Scientist: A phenylalanine on a beta strand marks this site on DNA-directed RNA polymerase subunit epsilon from Gemella. The binder is an antibody Fv.

The target sequence is: MPVFKVFYQANNKEIPVRENTEVLYVEANNTPEVVKYVEDKNYNLEFVQELSEQYLKFEKESVNFKLEKING

The starting design is: VH: EVQLLESGGGLVQPGGSLRLSCAASGFTFSRYDMNWVRQAPGKGLEWVSSIEPFGGATYYADSLKGRFTISRDNSKNTLYLQMNSLRAEDTAVYYCARIENLALDIWGQGTLVTVSS VL: QSVLTQPPSASGTPGQRVTISCTGTSSNIGIGNVVSWYQQLPGTAPKLLIYGNNRRPSGVPNRFSGSKSGTSASLAISGLRSEDFADYYCGTLVSNPTSVVFGGGTRLEIK

Here is the predicted structure of the unmutated complex.
């Protein structure tokens, strides 16, 4: 199942007071599922990137990597 | 200081080949998506190709029809563009650029490729 | 050919405010896309001016601002100065497959 790197801002109901982009990683079947997941969290979605296997291996070595599952 | 420096441009005949290089310094090169962007004389910017960190996936503009190959050597902090079967319409300044914050935040100064008889 | 539409030119006088539009579609300026803007002074490489729709890199004056609404984006330049004579490009990152898309560019003239 593909893994997506998601760039977003939390708290999107105001003029952005934090100018920091946050990242999460989610396992999903396709991009529309990821968009829905992010919208359900009330996040301001900035970009969704499907990770190749090599890029995912690199990201997994990060101390900040945490995989989310939509159905988990 | 973060810098990108392109080289390898020059005059080449149609059907010829060139290899462009981009030397990176001042940042951890292997961690960044890298790109080539070109600009024909008097024209706008045209994205050419990108490569993921650590030699991951590569992507190309459809207009290239498989004639160009992007690669990187992370041990030398260098990005490459192999250009084959060159055509007059490939005449342009070629820039390398880094992606950070979902934008091309650092650009090199460019190297000119001229394809002419 | 560009898939983002910009006016080919714009003009203003010193001290005025001008805006430059960038019009796309839901696939390149929509949910899950952010817009960047690049300034290209005559004879130089492009320089990042705005990222994340409305954020400025260090060193870019606050008279430059960006916005995004629906499938369109806008760059605003207030307090125009003669050094603002340049070409301005909008751009986005697009997924599936990953690519970068630019507008056709806008030549800003200061009269």
């Amino acid at each position: 199942m593909p893994v997506f790197k998601v760039f977003y801002q939390a708290n999107n109901k105001e003029i952005p007071v934090r100018e920091n982009t946050e990242v999460l990683y989610v396992e999903a079947n396709n991009t529309p599922e990821v968009v829905k997941y992010v919208e359900d969290k009330n996040y301001n979605l900035e970009f969704v990137q499907e990770l190749s296997e090599q890029y995912l291996k690199f990201e997994k070595e990060s101390v900040n990597f945490k995989l989310e599952k939509i159905n988990g | 200081e973060v810098q990108l420096l392109e080289s390898g441009g020059g005059l080449v005949q149609p059907g010829g080949s060139l290899r462009l290089s981009c030397a990176a310094s001042g940042f951890t090169f292997s961690r960044y998506d890298m790109n080539w962007v070109r600009q024909a004389p008097g024209k706008g910017l045209e994205w050419v190709s990108s490569i993921e960190p650590f030699g991951g996936a590569t992507y190309y503009a459809d207009s290239l029809k498989g004639r160009f190959t992007i690669s990187r050597d992370n041990s030398k902090n260098t990005l490459y563009l192999q250009m084959n079967s060159l055509r007059a319409e490939d005449t342009a300044v070629y820039y390398c650029a880094r992606i950070e914050n979902l934008a091309l935040d650092i650009w090199g100064q460019g190297t000119l490729v001229t394809v002419s008889s | 050919q560009s898939v983002l539409t910009q006016p080919p030119s714009a003009s203003g006088t010193p001290g005025q405010r001008v805006t430059i539009s960038c019009t796309g579609t839901s696939s390149n300026i929509g949910i899950g896309n952010v817009v960047s803007w690049y300034q290209q002074l005559p004879g130089t490489a492009p320089k990042l001016l705005i990222y994340g729709n409305n954020r400025r890199p260090s060193g870019v004056p606050n008279r430059f601002s960006g916005s995004k609404s629906g499938t369109s984006a806008s760059l605003a330049i207030s307090g125009l100065r003669s050094e603002d004579f340049a070409d301005y490009y909008c751009g986005t990152l697009v997924s599936n497959p990953t690519s970068v898309v630019f507008g056709g560019g806008t030549r800003l003239e200061i009269k």

Colleague: Every structure and binding outcome here is computed rather than measured. Numbering is sequential along each chain, with H: and L: marking the binder's heavy and light chains. Unprefixed residues are the target's. Each trial modifies the template, the best design so far.

Scientist: Suppose I introduce H:F54L and L:I31L together. What happens to binding?

Colleague: Predicted binding increases, and this becomes the template. In CDR-H2, H:Leu54 rests against helical Phe58, as the phenylalanine does. In CDR-L1, L:Ile31 only grazes Val35, Glu39 and Leu45, whereas leucine settles against Val35, perhaps because its branching fits better. H:Asp33 gains contact with Tyr55, and the backbone hydrogen bond to Glu46 moves from L:Asn33 to L:Val34. Neither swap can take sole credit.

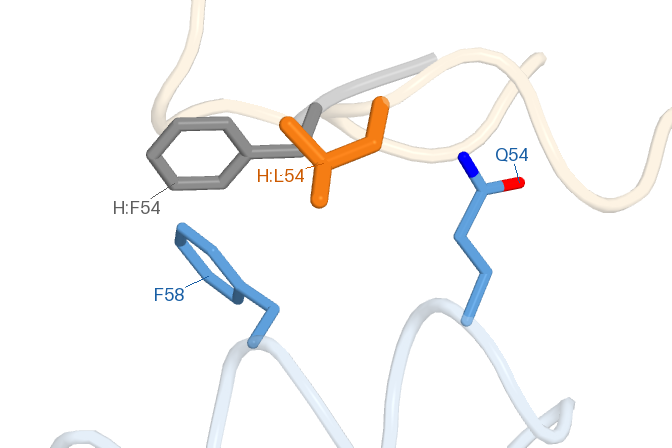
H:F54L beside Gln54 and Phe58, with the old side chain gray, the new one orange and target residues blue. Each close-up shows one of several predicted models, with close polar atoms joined by dashes; some don't hold up in repeat predictions, and the text doesn't count them.

Scientist: So if I introduce L:L93G, does binding go down?

Colleague: Yes, predicted binding drops sharply, so the template stays. L:Leu93 in CDR-L3 lies against Phe47, that strand phenylalanine. The variant has no reliable pose, but removing the side chain plausibly leaves the aromatic ring poorly covered.

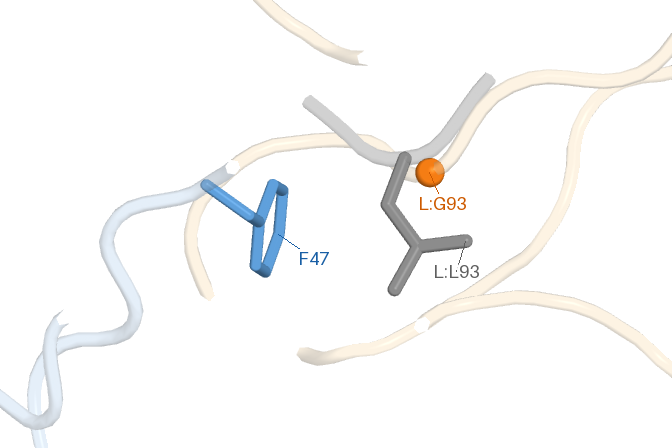
L:L93G beside Phe47.

Scientist: Does H:R31I with H:D33I reduce binding to the target?

Colleague: Yes, it greatly reduces predicted binding, and neither swap is kept. In the template's CDR-H1, H:Arg31 leans on Phe58, while H:Asp33 touches and hydrogen-bonds to Tyr55. Isoleucine's side chain cannot make that bond, but with paired swaps and an uncertain pose, the cause stays open.

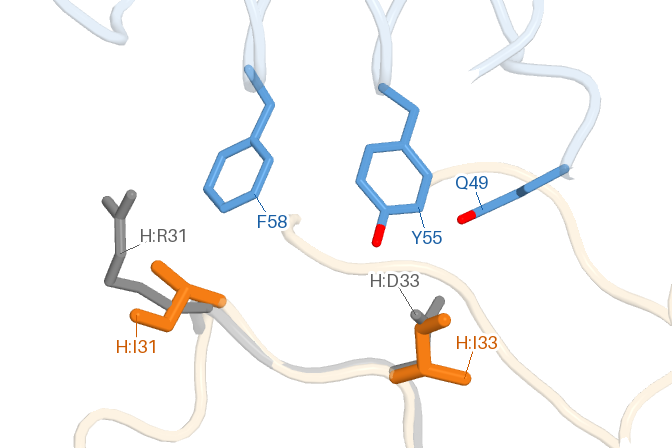
H:R31I and H:D33I laid onto the template's pose, near Gln49, Tyr55 and Phe58.

Scientist: Is L:N96S likely to hurt the interaction?

Colleague: No, the predicted interaction stays about the same, and the template is unchanged. L:Asn96 in CDR-L3 hydrogen-bonds to helical Thr31, while the shorter serine only brushes Thr31 and Glu50. That bond appears dispensable.

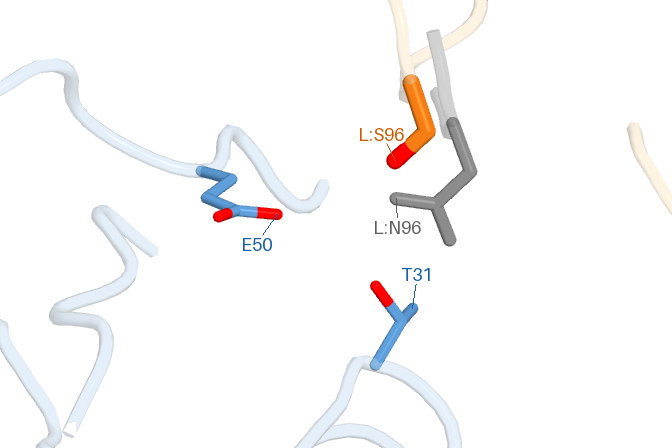
L:N96S near Thr31 and Glu50.

Scientist: Is binding preserved in the L:N96D variant?

Colleague: Preserved and improved, in the prediction, making this the template. Aspartate keeps the Thr31 hydrogen bond and also nestles against that residue. H:Glu52 gains a bond to the Ser52 backbone, and L:Leu31 reaches Leu45. The closer fit may outweigh having negatively charged Glu50 nearby.

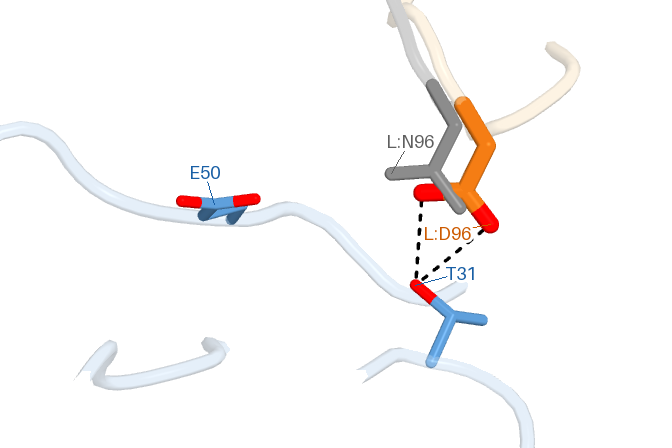
L:N96D near Thr31 and Glu50.

Scientist: Explain what L:G32S does to binding.

Colleague: It severely impairs predicted binding and is discarded. L:Gly32 in CDR-L1 skims Leu45 and Glu46. Serine presses against Leu45, but L:Val34 loses its backbone bond to Glu46, L:Leu31 leaves Leu45, and H:Glu52 loses its bond to the Ser52 backbone. Even a small side chain may push this loop off the strand.

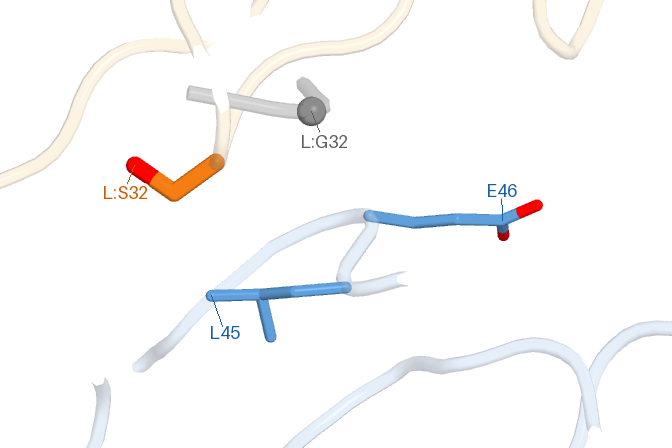
L:G32S beside Leu45 and Glu46.

Scientist: Say I introduce H:Y59V. What happens to binding?

Colleague: Computed binding increases, and the swap joins the template. H:Tyr59 in CDR-H2 hardly reaches Glu50, and valine makes no consistent target contact. L:Thr98 now meets Phe47, although the H:Glu52 bond to the Ser52 backbone and the L:Leu31 contact with Leu45 disappear. Removing bulk may let neighboring loops resettle, but the contacts give no clear explanation.

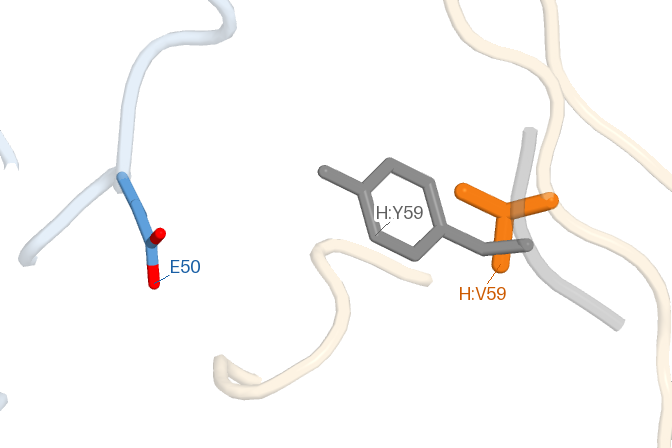
H:Y59V near Glu50.

Scientist: If I combine H:D33L and L:S95T, does binding go down?

Colleague: Yes, it is predicted to fall steeply, so both are dropped. Leucine gives up H:Asp33's hydrogen bond and packing with Tyr55, merely grazing Gln49. In CDR-L3, L:Thr95 retains serine's bond to the Val48 backbone and adds contact with Phe47. That makes H:D33L the likelier cause, though it is not tested alone.

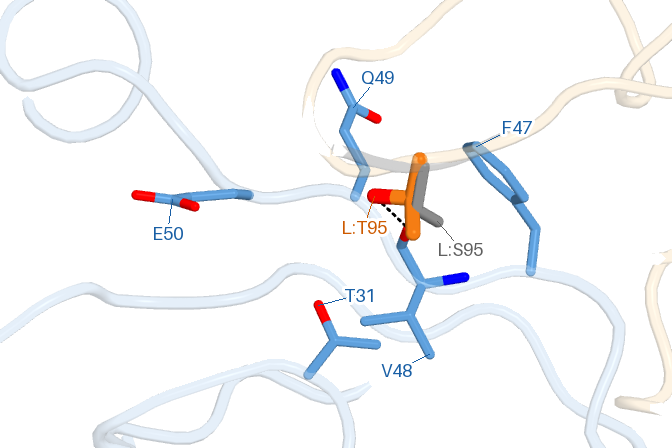
L:S95T among Thr31, Phe47, Val48, Gln49 and Glu50.

Scientist: Does H:A103S reduce binding?

Colleague: No, predicted binding holds, and the template keeps alanine. Neither residue at this CDR-H3 position steadily touches the target, so the added hydroxyl probably has little to offer.

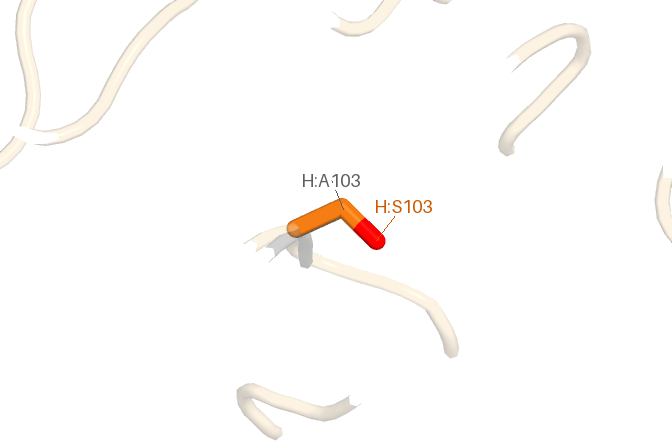
H:A103S, with no target residue close enough to draw.

Scientist: Could you tell me whether H:L102H is likely to hurt the interaction?

Colleague: Yes, it is expected to hurt badly, so leucine stays. H:Leu102 in CDR-H3 sits against Phe7, Glu46 and Phe47 on the target's strands. The variant cannot be placed with confidence, but polar histidine may be a poor match for this largely hydrophobic patch.

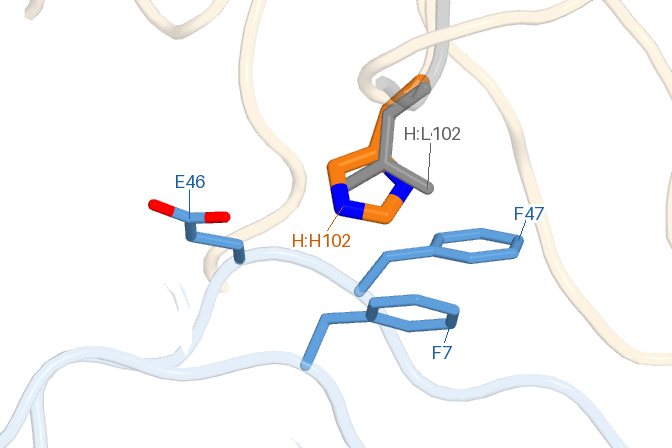
H:L102H beside Phe7, Glu46 and Phe47.

Scientist: Is binding preserved with H:L102W and L:V94L?

Colleague: No, predicted binding is greatly reduced, and neither carries forward. Tryptophan is hydrophobic but may be too bulky for leucine's place by Phe7 and Phe47. L:Val94 in CDR-L3 only brushes Phe47, yet its swap could contribute too. There is no dependable pose to settle it.

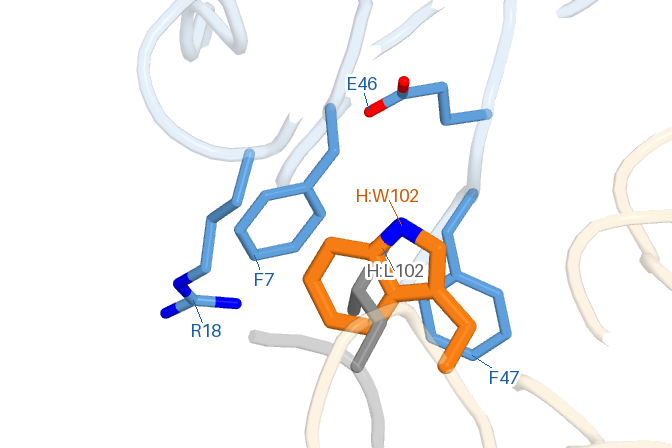
H:L102W among Phe7, Arg18, Glu46 and Phe47.

Scientist: Explain what H:P53Y does to binding.

Colleague: It strongly impairs modelled binding, so the template stands. H:Pro53 in CDR-H2 fits against Tyr55 and Phe58. Tyrosine keeps those contacts and adds a hydrogen bond to Glu59, but H:Asp33 loses its bond to Tyr55. Proline's compact, rigid ring may hold the loop in a shape that suits this helix.

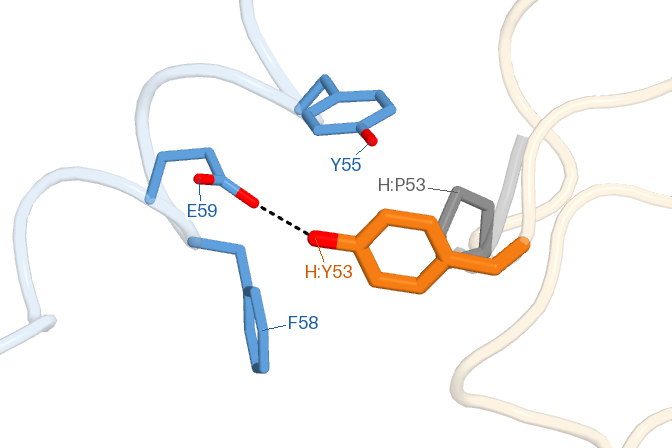
H:P53Y beside Tyr55, Phe58 and Glu59.

Scientist: What happens to binding if I introduce H:G55L?

Colleague: Predicted binding decreases sharply, and glycine is retained. H:Gly55, also in CDR-H2, scarcely meets Gln54. Leucine lies against Gln54 and Tyr55, and L:Ser95 gains contact with Phe47. However, H:Arg31 leaves Phe58, and the hydrogen bonds from H:Asp33 to Tyr55 and H:Glu52 to Ser52 vanish. The added bulk seems to displace the heavy-chain loops.

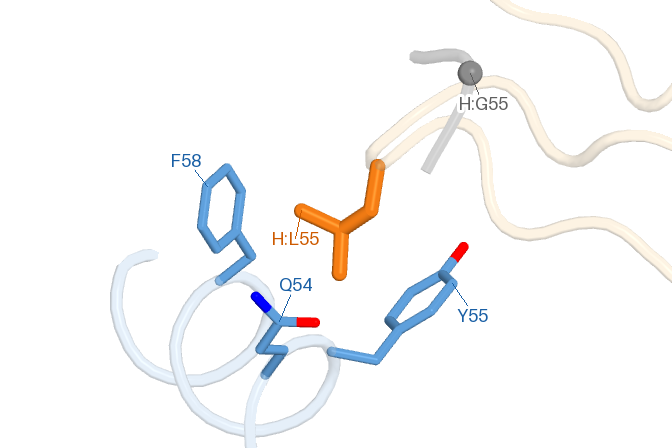
H:G55L near Gln54, Tyr55 and Phe58, with the old binder laid onto the new pose.

Scientist: So with H:E52D, does binding go down?

Colleague: No, it holds steady in the prediction, and the template keeps glutamate. Either acid at this CDR-H2 position bonds to Ser52 and rests on Tyr55. H:Asp33 switches its hydrogen bond from Tyr55 to Gln49, which may be an even trade.

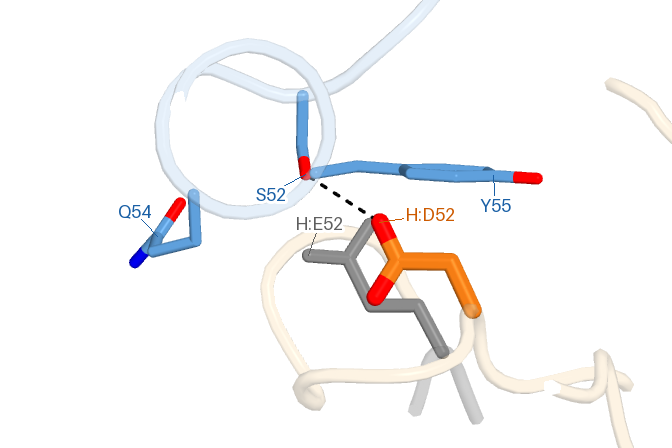
H:E52D beside Ser52, Gln54 and Tyr55.

Scientist: Does L:T98Y reduce binding to the target?

Colleague: Yes, it reduces predicted binding and is set aside. Threonine and tyrosine both contact Phe47 from CDR-L3, but the variant loses the H:Asp33 bond to Tyr55. The larger ring may shift how the antibody sits.

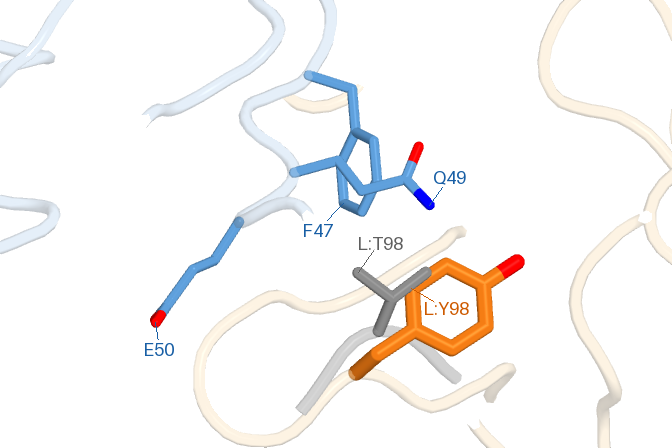
L:T98Y near Phe47, Gln49 and Glu50.

Scientist: Which design comes out best overall?

Colleague: The template carrying H:F54L, H:Y59V, L:I31L and L:N96D. Its predicted binding is far better than the starting design's, and its interface is modelled with confidence.

Its sequence is: VH: EVQLLESGGGLVQPGGSLRLSCAASGFTFSRYDMNWVRQAPGKGLEWVSSIEPLGGATVYADSLKGRFTISRDNSKNTLYLQMNSLRAEDTAVYYCARIENLALDIWGQGTLVTVSS VL: QSVLTQPPSASGTPGQRVTISCTGTSSNIGLGNVVSWYQQLPGTAPKLLIYGNNRRPSGVPNRFSGSKSGTSASLAISGLRSEDFADYYCGTLVSDPTSVVFGGGTRLEIK

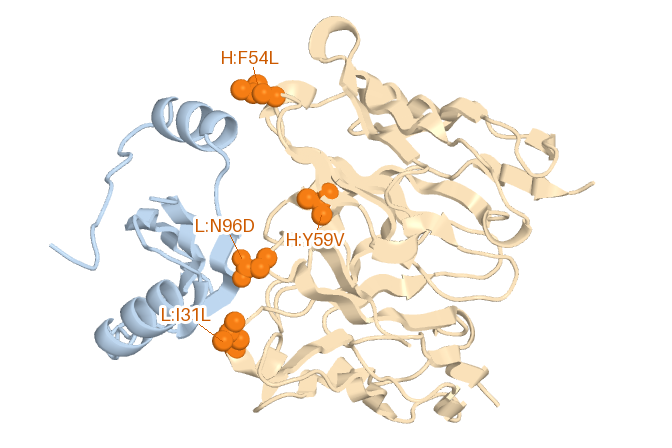
The whole final complex, with the target pale blue, the binder pale orange and side chains that differ from the start as orange spheres.

Scientist: What does this target want from a binder?

Colleague: On the strands, the predictions favor medium-sized hydrophobic side chains: H:Leu102 against Phe7 and Phe47, and L:Leu93 against Phe47, supported by compact L:Thr98. Hydrogen bonds surround them, from L:Val34 and L:Ser95 to the Glu46 and Val48 backbones, and from L:Arg55 to the loop at Glu19 and Thr21. L:Leu31 covers Val35, and L:Asp96 bonds to Thr31.

At the Tyr55 and Phe58 helix, they favor packing from H:Arg31, H:Pro53 and H:Leu54, with hydrogen-bonding acids at H:33 and H:52, the latter of either length. Just outside the interface, valine is preferred to tyrosine at H:59.

They argue against adding side chains at L:Gly32 or H:Gly55, stripping L:Leu93, or putting aromatic rings at H:53, H:102 or L:98. A new local contact can still come with weaker predicted binding when established hydrogen bonds are lost elsewhere.